User: The target is an ABM domain-containing protein: MPAQTEIIMSDQYALCVLLNIKPEHEEEFARRVSENVTETRKDEGLITFNYHKVVEAPIWILYEIWESKKHSDTHRLKPNVQEFFAQAERILAREPEIYQLEPSD

The starting design is an 84-residue minibinder: KYYYLRIITYDGSYYYKFTSKKALNFAKKAFLEVIEKKAKSDDEDEDIESFAEDLKEAIEEEGYEVEFGFSKDLFPSEFLSENQ

Predicted complex (target, then binder):
Amino acid sequence: MPAQTEIIMSDQYALCVLLNIKPEHEEEFARRVSENVTETRKDEGLITFNYHKVVEAPIWILYEIWESKKHSDTHRLKPNVQEFFAQAERILAREPEIYQLEPSD
Amino acid sequence: KYYYLRIITYDGSYYYKFTSKKALNFAKKAFLEVIEKKAKSDDEDEDIESFAEDLKEAIEEEGYEVEFGFSKDLFPSEFLSENQ
């Protein structure tokens, strides 16, 4: 008899992060995003990690999905991510807006 | 003169304030060791709060004084722009 596939409720952890950038820091921010993405793609449990820049505005949107909140937490504790967030204090025009998401499809 | 370590999370920021560079250097080393242990753990009840408290305890067990706190602000100015 074939083994029944167990349907487990997904513990996937999905976020949308809105980042308002000080105009004088946009080029630095873009560079730091590229570095962060490069390192983040190596992290355990990553499903999606995409930044998009709003057209003609100093606003960026990060969309991320992790296999679990623990994977996201582990990623965030890494020294390179902590440094990225520490620099964001100086670079952002205001605190990021953060929304936890659930899939609609 | 103060030395700082912070853990910035989406729920807020944990901070550690030292008067000793030796304490900061120890804390940075302990931080990496605790991260490595937590990353390999199968304990599903582990979270960033327990990590932050474990780090504080490790610092105090080594004999260093540390001011430890949590702020719902991601970038708490009282630790960064402290009026001197």

How does it sit on the target?

Expert: Every structure and outcome here comes from computation, with no measurement behind it. The binder's Y10, in a loop, nestles among target L15, R76, F85 and I98 and hydrogen-bonds to E64. On the binder's first strand, I8 meets target Q82, F85 and A86, while R6 forms a salt bridge with target E89. The binder's helices bring I35, I48 and F51 around target L77, and its late loop runs past target A88, E89, E95 and P96. This design is the first incumbent, meaning the best so far, on which each step builds.

User: Can the Y10→M/F51→L variant out-bind the incumbent?

Expert: No, it is predicted to fall far short. Methionine lacks the ring that fills Y10's site and the hydroxyl that reaches target E64, while leucine shrinks a second-helix neighbour of target L77. The variant cannot be placed reliably, and either change could be responsible.

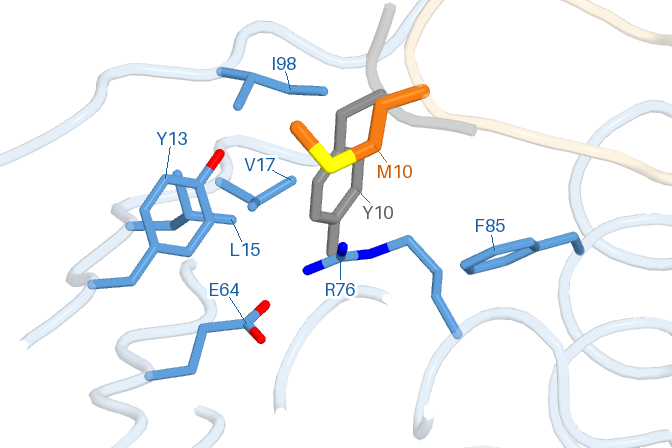
Y10→M, with the old side chain gray, the new one orange, and target residues including E64, R76 and F85 blue. Here and below, any dashes link polar atoms that lie close in one sampled model; only those that persist from model to model count as bonds in the text.

User: With S41→E/D43→Y, is binding tightened or loosened?

Expert: Greatly loosened, by the prediction. Both loop residues start beside target K70, with S41 bonding to it through the backbone and D43 grazing it. Glutamate might seem to suit a lysine, but no dependable pose emerges to explain the loss.

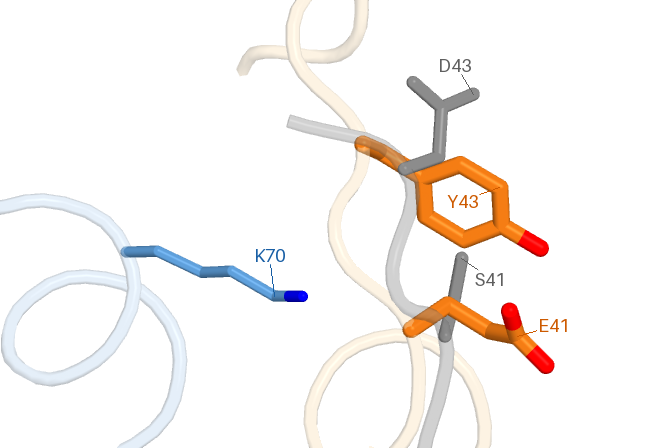
S41→E/D43→Y beside target K70.

User: How does F31→R/F75→I alter the interaction?

Expert: It leaves the predicted interaction about the same. On the first helix, R31 rests against target Q82, which F31 only brushes. In the late loop, I75 gives up contact with target A88 and E89, and binder L74 shifts from target P96 to E89. These effects may be small or may cancel.

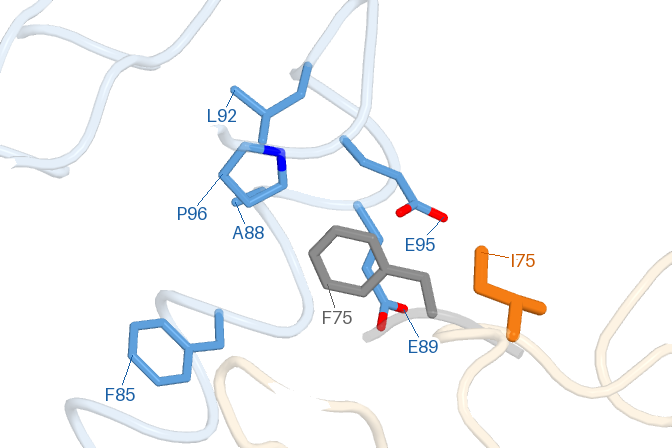
F75→I near target A88, E89 and P96.

User: Following I8→R/F75→Y, how does the binder compare with the incumbent?

Expert: It is predicted to bind worse, and its placement is uncertain. Arginine puts a charge where I8 lies against the nonpolar target residues F85 and A86. That is a plausible cost, though inseparable from the hydroxyl added at binder position 75.

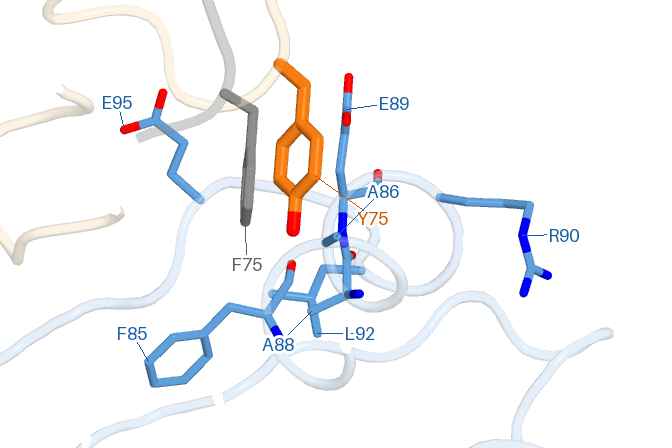
F75→Y near target A88 and E89, with the variant laid onto the earlier design's pose.

User: Can L80→K beat the incumbent?

Expert: No, the prediction is a tie. Loop residue L80 leans on target E89. Lysine could in principle pair with that acid, but it makes no lasting contact, suggesting that the original one contributes little.

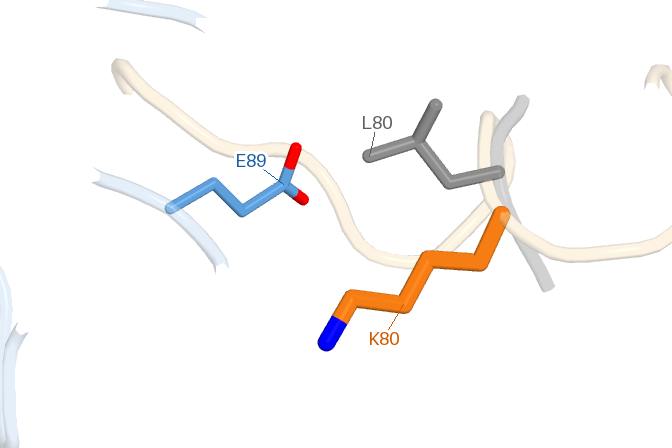
L80→K beside target E89.

User: Does D73→K/L80→I tighten or loosen binding?

Expert: Seemingly neither, as modelled. Replacing the binder's D73 removes a negative charge near target E95, but the lysine only skims that residue, as I80 does target E89. Binder Y10 and F75 pick up target V17 and L92, respectively, without evident benefit.

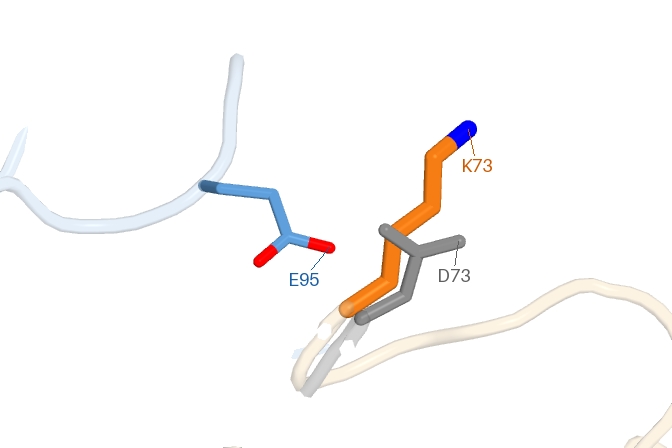
Binder D73→K beside target E95.

User: What does F75→N do to the interaction?

Expert: Its computed strength is essentially unaltered. Asparagine loses the ring's contacts with target A88 and E89. Binder L74 also leaves target P96, while binder D73 escapes the like charge of target E95. The ring appears dispensable.

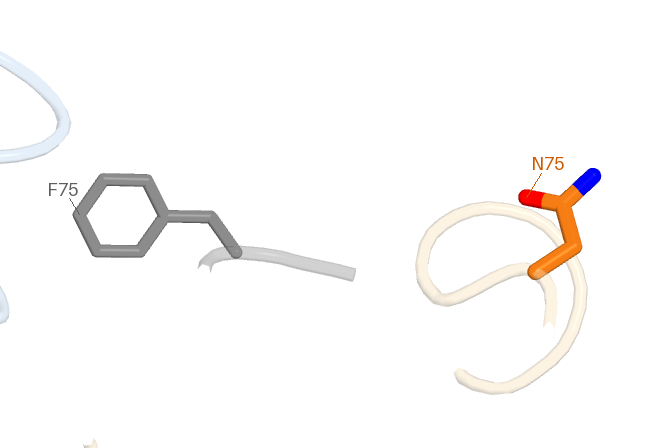
F75→N, with the old binder laid onto the new pose and no target residue close enough to draw.

User: After I7→S, how does the binder compare?

Expert: It is expected to bind worse, and no trustworthy pose remains. I7, on the first strand, has only glancing contact with target L77 and Q82, which hardly explains the loss. Its nonpolar bulk may support the binder's fold in a way serine cannot.

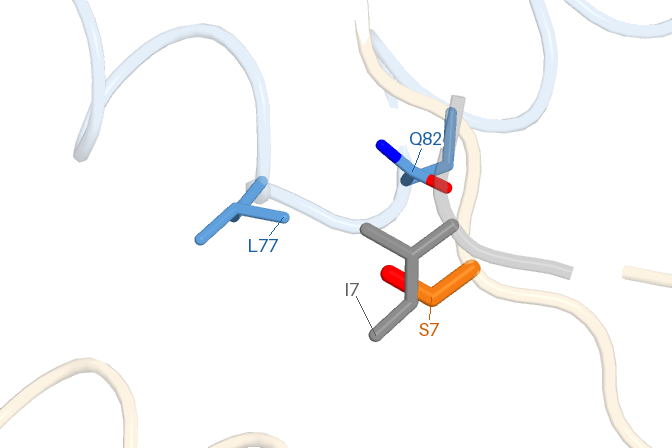
I7→S near target L77 and Q82.

User: Can I35→F/I48→V out-bind the incumbent?

Expert: Yes, it is predicted to, and both changes carry forward. On the first helix, I35 reaches only target L77, whereas the broader phenylalanine spans L77, K78 and P79. On the second, V48 keeps I48's contacts with target D73 and L77. Binder S41 loses its bond to target K70. The ring's wider coverage may explain the gain, but neither change is tested alone.

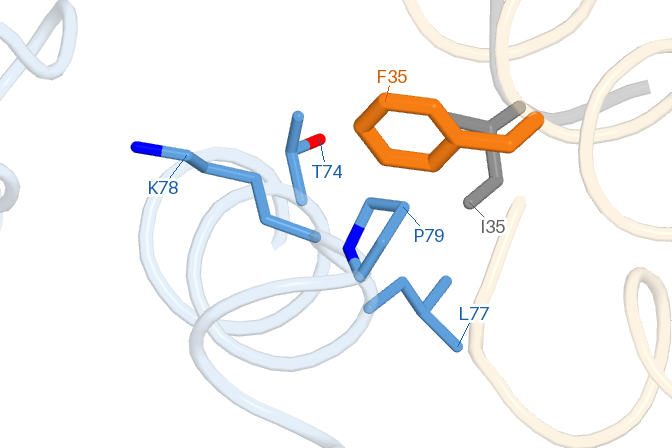
I35→F beside target T74, L77, K78 and P79.

User: With I8→E/F75→Y, is binding tighter or looser?

Expert: Looser, in the prediction. E8 keeps the backbone hydrogen bond to target Q82 and the contact with F85, but loses A86. Y75 meets target E89 just as the incumbent's F75 does. A charge against nonpolar surface may be the cost, although the tyrosine could contribute.

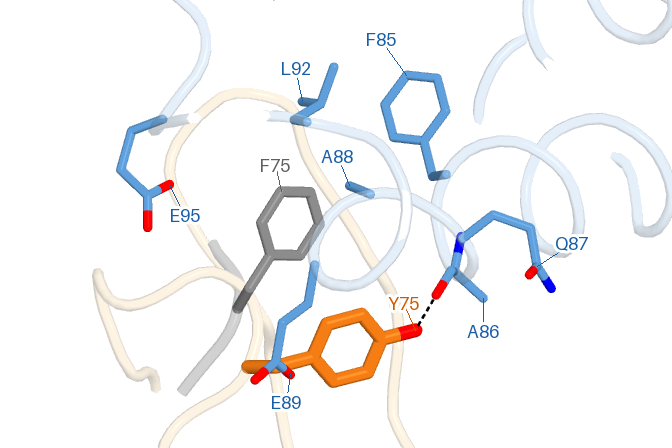
F75→Y near target A88, E89 and E95.

User: How does K38→F alter the interaction?

Expert: The predicted interaction is greatly enhanced, making this the new incumbent. K38, on the first helix, just brushes target K70, another positive residue. F38 lies across target K70, D73, T74 and L77, and its backbone hydrogen-bonds to K70. Binder S41 regains its bond to that lysine, binder E46 settles against it, and V48 adds a backbone bond to target D73. Exchanging a like charge for a broad ring probably lets this region seat more closely.

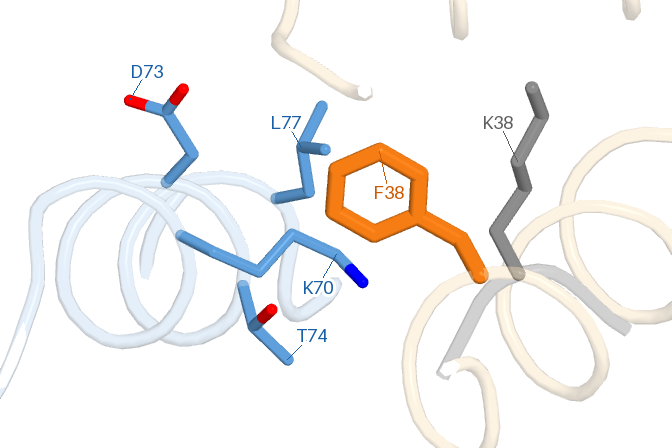
K38→F beside target K70, D73, T74 and L77.

User: Following T9→S/F31→Y, how does the binder fare against the incumbent?

Expert: It is modelled to bind better, so both changes stay. F31 lightly touches target L77 and P79, whereas Y31 hydrogen-bonds to L77's backbone, presumably through its added hydroxyl. S9 grazes target R76, where T9 has no stable contact, and binder V48 loses its bond to target D73. The new bond is a plausible cause, but the credit belongs to the pair.

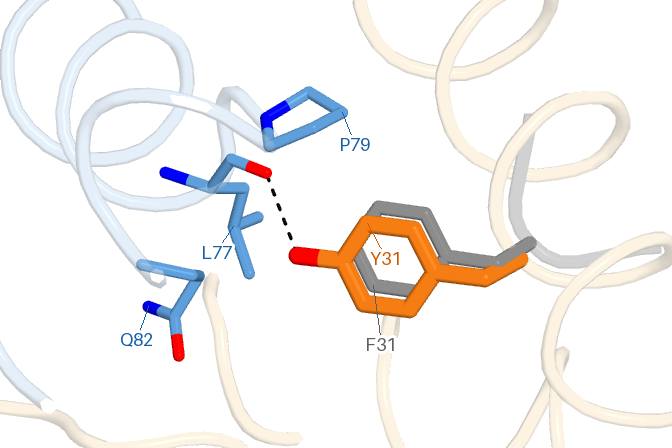
F31→Y near target L77, P79 and Q82.

User: Can I8→Q/E46→W out-bind the incumbent?

Expert: No, it ties in the prediction. Q8 retains target Q82 and F85 but drops A86, and W46 forfeits the loop's salt bridge with target K70. Binder S9 gains a backbone bond to target R76, while Y10 trades target V17, E64 and F85 for Y13 and S72. The rearrangement may offset the losses.

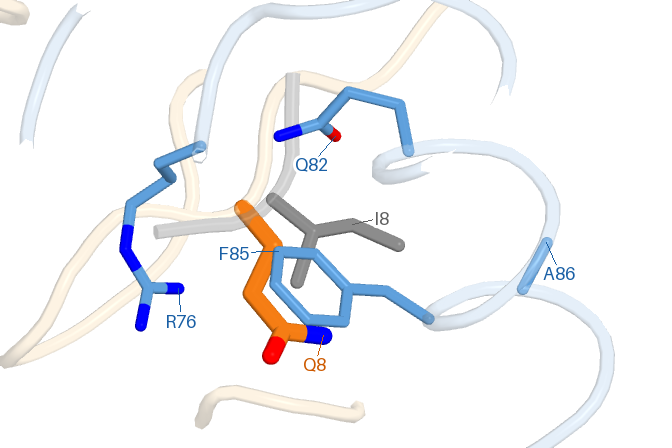
I8→Q among target R76, Q82, F85 and A86.

User: Is binding tightened or loosened by I7→K/F51→D?

Expert: Sharply loosened, as computed, with no reliable placement. Both changes put charges at nonpolar positions near target L77, which F51 presses against and I7 brushes. They could disrupt that patch or the binder's own core.

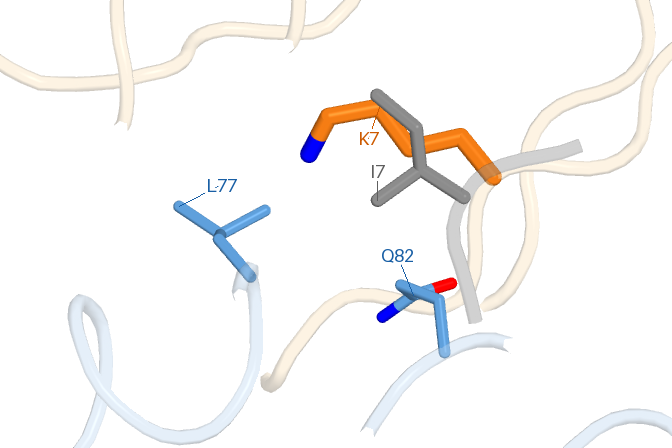
I7→K near target L77 and Q82, with the variant laid onto the earlier design's pose.

User: What effect does I7→L/Y10→T have on the interaction?

Expert: Its predicted strength stays about level. L7 sits more fully against target L77 and Q82 than I7 does. The smaller T10 keeps target R76 and I98 but loses L15, V17, F85 and the bond to E64. One change may compensate for the other, so tyrosine is not essential in this setting.

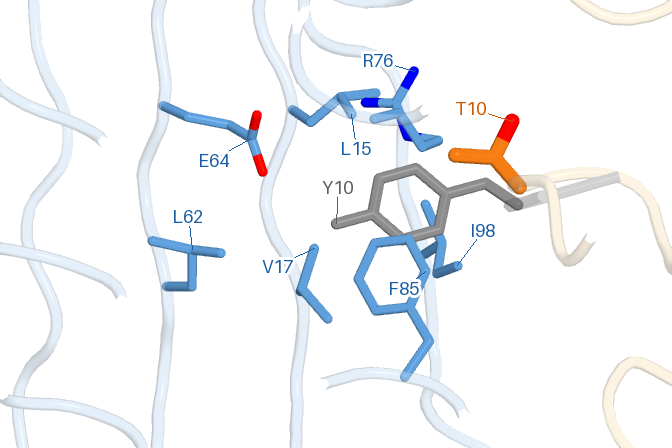
Y10→T among target residues including L15, E64, R76, F85 and I98.

User: Following L80→Y, how does binding compare?

Expert: It is predicted to be comparable. Tyrosine surrenders leucine's contact with target E89 and finds no stable partner, so a ring seems to offer nothing here.

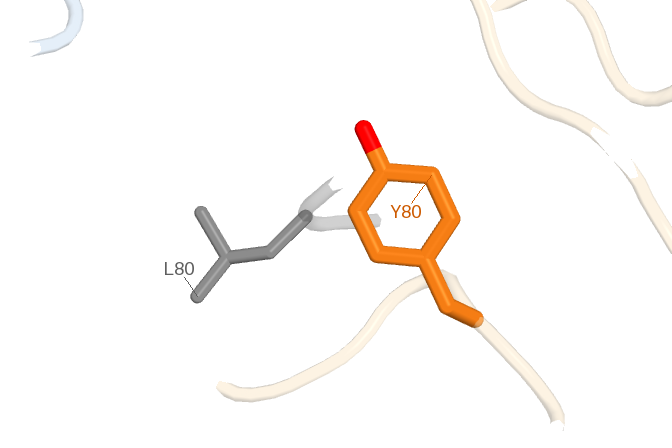
L80→Y, with the old binder laid onto the new pose and no target residue near enough to show.

User: Can L80→M beat the incumbent?

Expert: No, the computed result is a tie. Although nonpolar like leucine, methionine does not hold on to target E89, and binder L74 loses its packing against target E95. Neither contact appears to matter much.

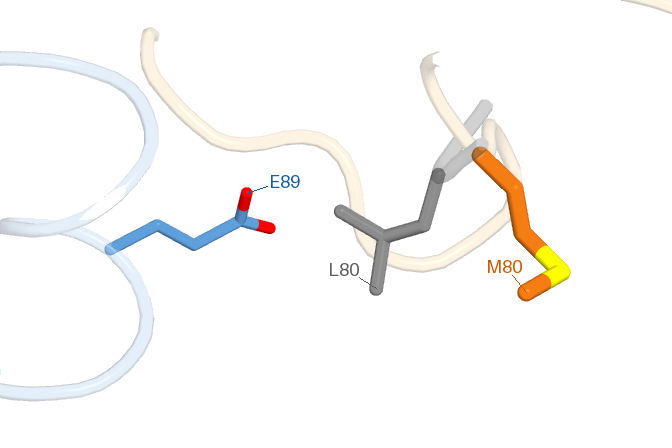
L80→M near target E89.

User: Which design is best overall?

Expert: It carries T9→S/F31→Y/I35→F/K38→F/I48→V, has a confidently modelled interface, and is predicted to bind far better than the start. Its sequence is: KYYYLRIISYDGSYYYKFTSKKALNFAKKAYLEVFEKFAKSDDEDEDVESFAEDLKEAIEEEGYEVEFGFSKDLFPSEFLSENQ

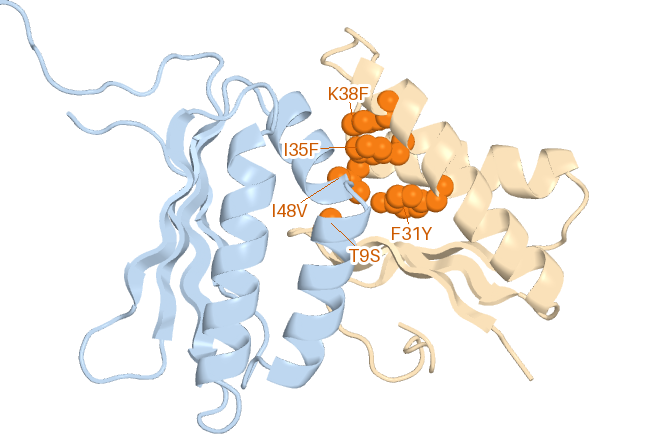
The final complex, with the target pale blue, the binder pale orange, and side chains that differ from the start as orange spheres.

User: What does this target want from a binder?

Expert: The predictions favor broad nonpolar coverage of the target's K70 to L77 stretch. Phenylalanine at binder position 38 has the clearest support, since that change is made alone. F35 and the hydrogen-bonding Y31 each belong to a favorable pair, and V48 and F51 complete the binder's cluster around target L77. The binder's polar loop holds target K70 through backbone bonds from S41 and D43 and a salt bridge from E46, although that bridge is lost in one tie.

At the neighbouring patch, the predictions favor an aliphatic residue at binder position 7 and an uncharged one at 8, facing target F85. Binder Y10 combines packing with a bond to target E64, though threonine is tolerated alongside L7. Binder R6 pairs with target E89 but goes untested.

The predictions argue against serine at binder position 7 and, on the evidence of paired changes only, against charges at 7, 8 or 51, Y10→M/F51→L and S41→E/D43→Y. Binder positions 73, 75 and 80 accept varied side chains with no predicted gain.